# Fitting a minibinder to a DUF1456 domain-containing protein

This site on the DUF1456 domain-containing protein mixes hydrophobic helix side chains with flexible, charged ones. A binder has to cover nonpolar surface while compensating any charge it pulls away from water. All structures and binding effects here are computed estimates that only experiments could confirm.

Target sequence: MTMINNDILRRLRFVFDFSNAKMIKIFAKVGREVSTEEMINLLRKEEEEGYKACNDTTLCQFLDGLIIEKRGLREGAEIPKPVSKLNNNLIFKKLRVALEMREEDIVATLALAEVQMSKSELSALFRNPDHKNFKACGDQILRNFIRGLSLKYRGV

Starting minibinder, 92 residues: MKKLGYSKKDAEYVFDQFNKFKKESKKKGIKYKNNLDILKDYKKKLPKKYHKLLDHFTKFIKETDDEDNLYWGMYEFEVFFGDEELEEKLKQ

Co-folded model of the target and the binder:
Amino acid sequence: MTMINNDILRRLRFVFDFSNAKMIKIFAKVGREVSTEEMINLLRKEEEEGYKACNDTTLCQFLDGLIIEKRGLREGAEIPKPVSKLNNNLIFKKLRVALEMREEDIVATLALAEVQMSKSELSALFRNPDHKNFKACGDQILRNFIRGLSLKYRGV
Amino acid sequence: MKKLGYSKKDAEYVFDQFNKFKKESKKKGIKYKNNLDILKDYKKKLPKKYHKLLDHFTKFIKETDDEDNLYWGMYEFEVFFGDEELEEKLKQ
């Protein structure tokens, strides 16, 4: 089952129990203005009337805003431009950065979702794509990581 | 265990100064071929006592995702700073 970016937004809303207003403020952290109507439409399922597809740039803007929301913006830093293309490795990395997660934190989070992953396997997900040990992050691993976050933050 | 003798405050200073350096270089129209070249020039202006810290960050950047490395990698590096796990990764 393929995860689309809108699914990721909805799952993250649940993990952190965000209101629509809070999600709009997160987008604003990177200068992205999102109306109440647009936010609602981004959170709709694909089959719902008014559904708005969340492209990679939009999801990147949300994730970068989440990093700033959770970590703050360093003095003198410029807000980085969003990437035009996301893969699961980069989504995973941005969530890791936002939540200040060390490898053991990620291993423990995956274990909550009943996924066992060695530190060596996990390390491969964060290497440079040109590295001989790089591994592409599949949808199931990212989904289970987010489910582990849900269990950690919401108990469900 | 902090093998390098640096504090989190040292890392914050180094990275705050790096952000200022990047902003100033951009104002001057200086363009860098890659992330390693900008770090190399930054090192020239950084006090020598911080050079080992910057060298470890540079190696960390080299081993991780290139596109976000200079900006978001500072946050990730801070999580791992002084950690035996980070040093083992850098040896690989």

Each candidate is compared with the reference, meaning the best design so far. Mutations always belong to the binder.

## Helix 4 and its flanking segments

The p.Glu78Lys change, in helix 4, seems to hurt predicted binding. Neither this candidate nor the starting design has a reliable placement on the target, so contacts cannot explain it. Swapping an acid for a base may simply be unhelpful against a site rich in arginine and lysine.

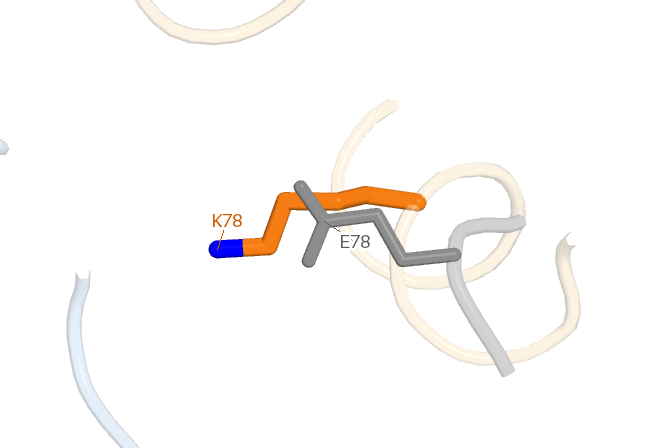
For p.Glu78Lys, the old binder is laid onto the new pose, with the old side chain gray, the new one orange and no target residue (blue in other close-ups) near enough to draw. Throughout, dashed lines are the polar contacts of just the one model drawn; the text counts only contacts that most of the models share.

If the binder takes on p.Asp83Leu, in the loop after helix 4, its engagement is expected to suffer. The pose remains uncertain, though losing negative charge is again a plausible cause.

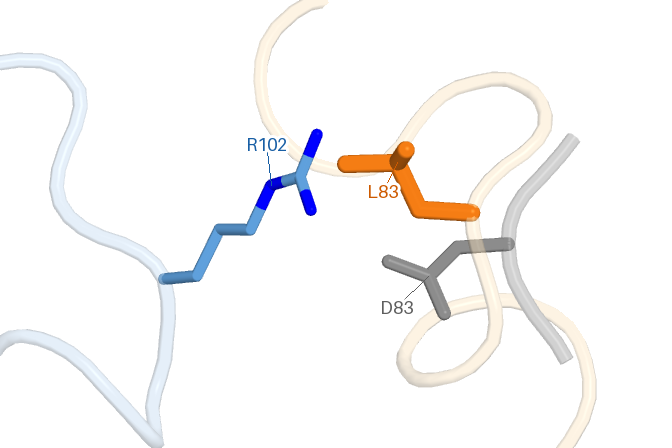
The p.Asp83Leu mutation is shown with target Arg102.

Versus the reference, p.Glu78Leu is predicted to bind about equally well. There is still no dependable geometry, but the comparison suggests that lysine's penalty here comes from adding a positive charge more than from removing the acid.

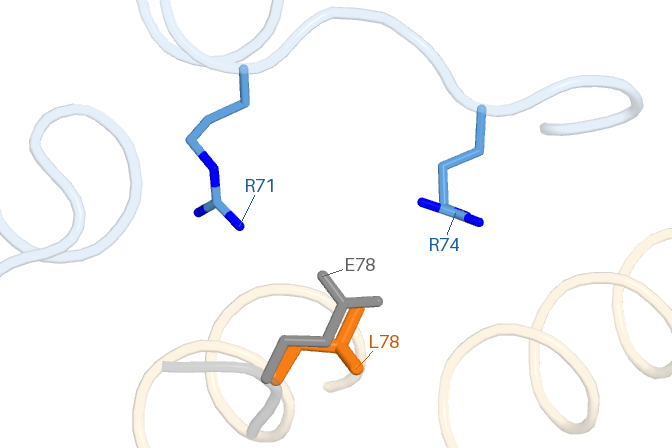
The p.Glu78Leu mutation appears with target Arg71 and Arg74.

Under p.Thr64Asn, at the end of helix 3, modelled affinity moves downward. An amide replaces a branched side chain bearing a hydroxyl, and without a settled pose the cause stays open.

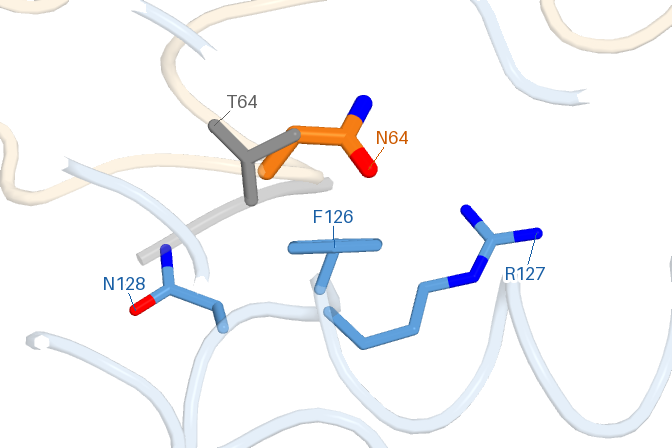
Target Phe126, Arg127 and Asn128 are drawn around p.Thr64Asn.

The p.Tyr71Ile change, in helix 4, seems to do little to computed binding. Giving up the ring and hydroxyl leaves the binder's placement unresolved, so this says little about tyrosine's value in a formed interface.

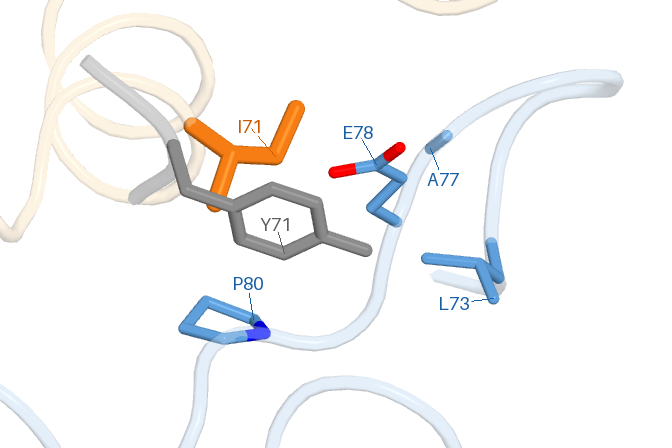
The p.Tyr71Ile mutation is shown with target Leu73, Ala77, Glu78 and Pro80.

With p.Glu85Met in helix 5, predicted engagement is roughly preserved. Trading this acid for a flexible nonpolar chain yields no trustworthy contacts, but it suggests that net charge is not the whole story.

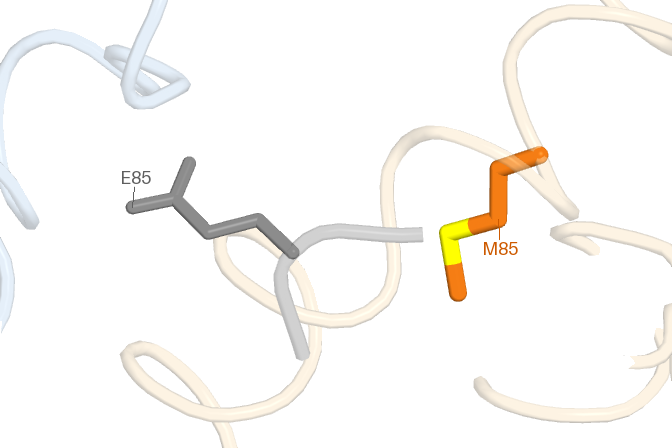
For p.Glu85Met, the old binder is overlaid on the new pose, with no target residue close enough to show.

Against the reference, p.Asp68Leu + p.Glu78Tyr binds worse in the model. Acids disappear from helix 4 and the loop before it, with no clear pose to interpret, and neither mutation can be blamed alone. The starting design remains the reference.

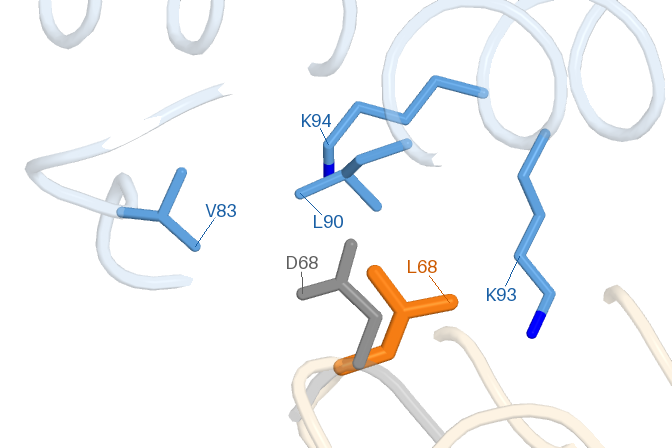
The p.Asp68Leu mutation appears with target Val83, Leu90, Lys93 and Lys94.

Under p.Asp65Gly, in the loop between helices 3 and 4, predicted affinity moves upward. The binder now adopts a credible pose, with the Gly65 backbone hydrogen-bonding to target Asn128. Glycine reaches backbone angles that are costly for other residues, which may let this loop turn to meet the target. This candidate becomes the reference.

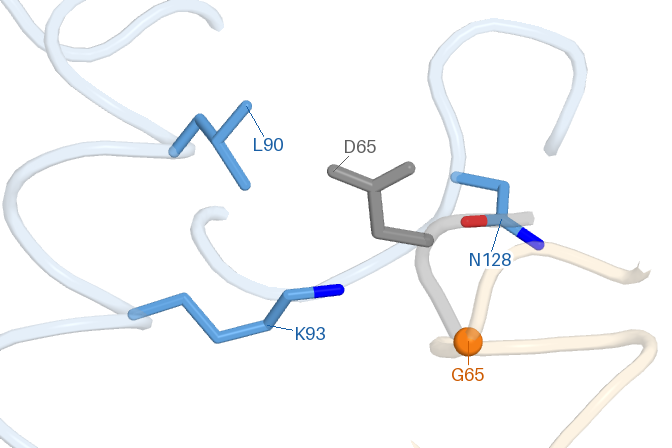
Target Leu90, Lys93 and Asn128 are drawn around p.Asp65Gly.

## Helix 4 against the target's helices

The p.Phe80Leu change seems to weaken modelled binding. Binder Phe80, at the end of helix 4, rests against target Arg96, whereas the leucine variant has no well-defined placement. An aromatic ring offers arginine a broad surface, and this reference may depend on that support.

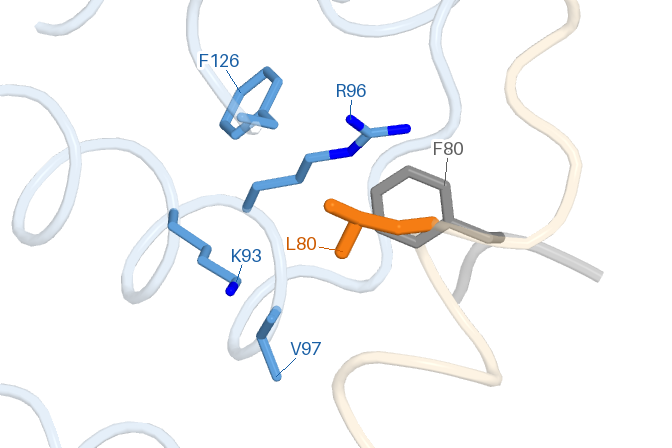
The p.Phe80Leu mutation is shown with target Lys93, Arg96, Val97 and Phe126.

If the Gly65 reference takes on p.Glu78Leu, its engagement is expected to stay about level. Binder Glu78 forms salt bridges with target Arg71 and Arg74, while leucine only grazes Arg71. Binder Asp16 picks up a salt bridge to Arg74, however, which may offset the loss. The reference is unchanged.

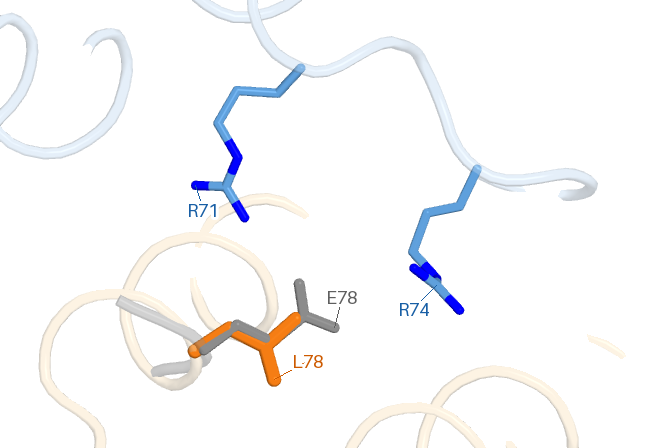
Target Arg71 and Arg74 are drawn beside p.Glu78Leu.

Versus the reference, p.Trp72Leu + p.Glu78Leu is predicted to bind far better. Binder Trp72 lies against target Asp64, Ile67, Ile68 and Pro80. With leucine there, the pose shifts and the side chain settles against target Lys93, Lys94 and Val97. Valine and the hydrocarbon stems of lysines plausibly suit a compact aliphatic group.

Binder Leu78 again gives up its predecessor's salt bridges and just brushes target Arg71. Target Arg74 loses its contacts with binder Tyr75 and pairs with binder Glu12 and Asp16 in helix 1. Since p.Glu78Leu alone is about neutral, Leu72 probably drives the gain, although it may need its partner. Both mutations carry forward.

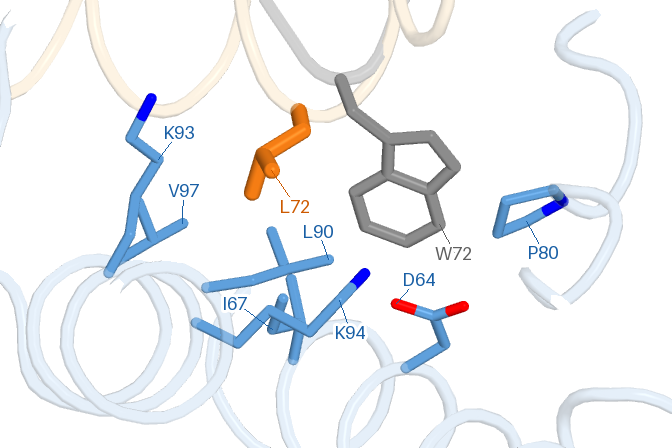
The p.Trp72Leu mutation appears with target Asp64, Ile67, Pro80, Leu90, Lys93, Lys94 and Val97.

Under p.Asn19Asp + p.Leu72Asp, computed affinity drops steeply. In the reference, binder Asn19 in helix 1 touches target Gly76 and Ala77, and Leu72 covers the patch around target Val97. The candidate no longer docks convincingly. Burying a carboxylate against valine could be costly even with lysines nearby, but the effects of the two mutations cannot be separated.

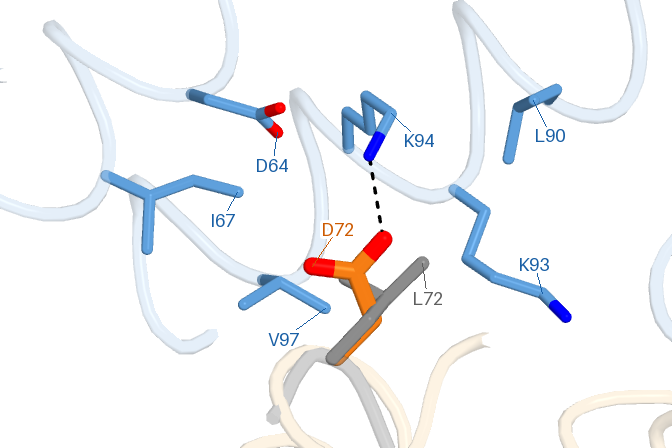
The p.Leu72Asp mutation is shown with target Asp64, Ile67, Leu90, Lys93, Lys94 and Val97.

## Around target Arg71 and Arg102

The p.Val79Trp change, in helix 4, seems to hurt predicted binding. Both side chains sit against target Glu100, so the larger ring finds no new partner. Elsewhere, binder Lys22 reaches target Glu78 and binder Glu76 pairs with target Arg96. Meanwhile, binder Asn19 loses target Gly76, and binder Leu72 and Glu76 stop packing against target Lys93. The extra bulk may disturb the fit across the interface, and valine stays.

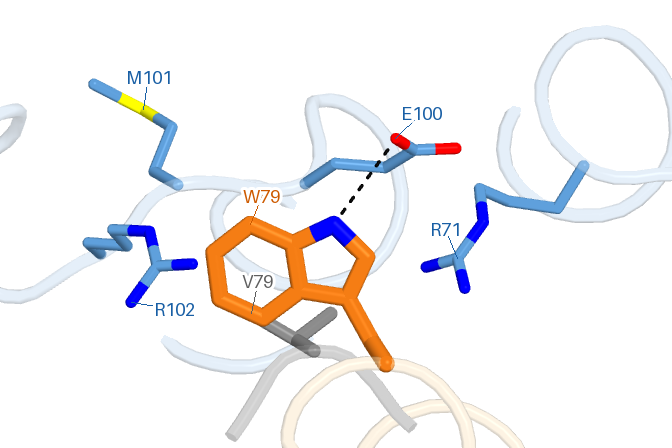
Target Arg71, Glu100, Met101 and Arg102 are drawn around p.Val79Trp.

If the binder takes on p.Tyr75Glu, in the middle of helix 4, its engagement is expected to improve. Tyrosine contacts target Ile67, Arg71 and Val97 and hydrogen-bonds to the backbone of target Gly72. Glutamate keeps the contact with Arg71 and adds a salt bridge to it.

Binder Tyr71 takes over the Gly72 hydrogen bond and leans on target Leu73, while binder Lys22 meets target Glu78. The likely benefit is a new charge pair, with a neighbour covering part of the old ring's job. Glu75 joins the reference.

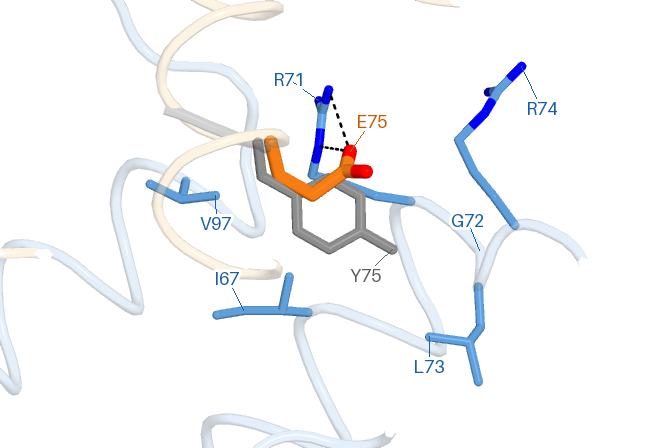
The p.Tyr75Glu mutation appears with target Ile67, Arg71, Gly72, Leu73, Arg74 and Val97.

Versus this reference, p.Phe80Leu binds better in the model and is kept. Phenylalanine contacts target Arg96, whereas leucine lies against target Arg102. The same mutation is unfavourable before positions 72, 75 and 78 change, so its value depends on context. Perhaps the shifted pose puts Arg102 within reach, or the remodelled interface no longer needs the ring's support.

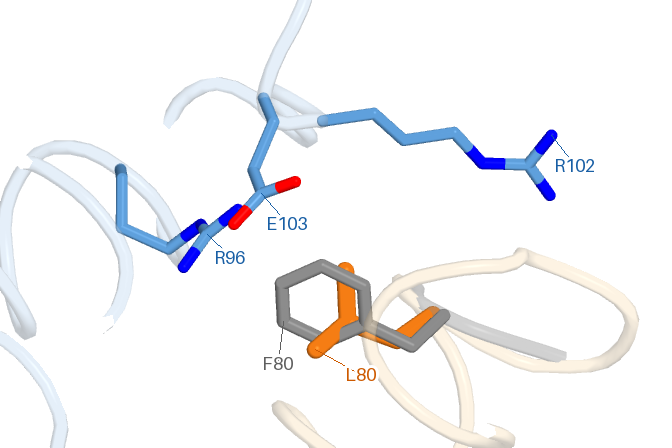
The p.Phe80Leu mutation is shown with target Arg96, Arg102 and Glu103.

## The whole interface

The best design overall is p.Asp65Gly + p.Trp72Leu + p.Tyr75Glu + p.Glu78Leu + p.Phe80Leu. It has a confidently modelled interface and is predicted to bind far better than the start.

Its sequence: MKKLGYSKKDAEYVFDQFNKFKKESKKKGIKYKNNLDILKDYKKKLPKKYHKLLDHFTKFIKETGDEDNLYLGMEEFLVLFGDEELEEKLKQ

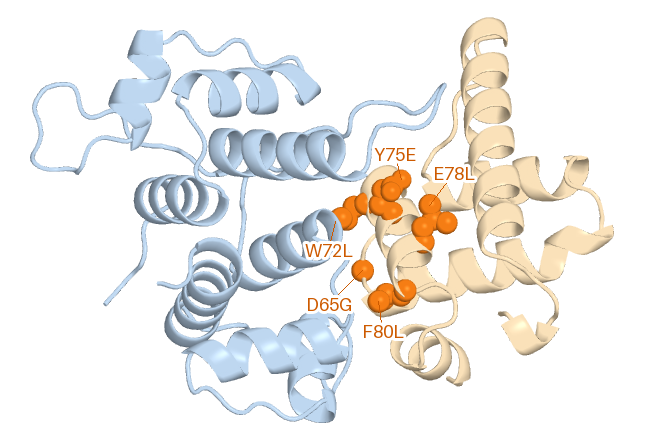
The whole complex is shown with the target pale blue, the binder pale orange and the side chains that differ from the start as orange spheres.

The predictions favor modestly sized nonpolar side chains along binder helix 4: Leu72 against target Lys93, Lys94 and Val97, Val79 by target Glu100 and, in this background, Leu80 on target Arg102. They also favor glycine at binder position 65 and an acid at 75, facing target Arg71. Binder Tyr71 covers target Ile67, Ile68, Leu73 and Pro80, though no candidate tests it in this pose.

Around that core, binder acids meet target bases: Asp16 with Arg74, Glu63 with Arg127, Asp66 and Glu76 with Lys93, Asp83 with Arg102, and Glu85 with Arg96. Charge needs matching locally, since binder Lys22 and Lys26 pair with target Glu78, and binder Asp83 and Glu85 already sit near target Glu104 and Glu103, respectively.

On the binder, the predictions argue against tryptophan at 79 and probably at 72, and against aspartates at 19 and 72 together. In the starting background they also disfavor lysine at 78, leucine at 83 and asparagine at 64. What they favor for this target is a compact hydrophobic centre, edged by acids that each have a basic partner.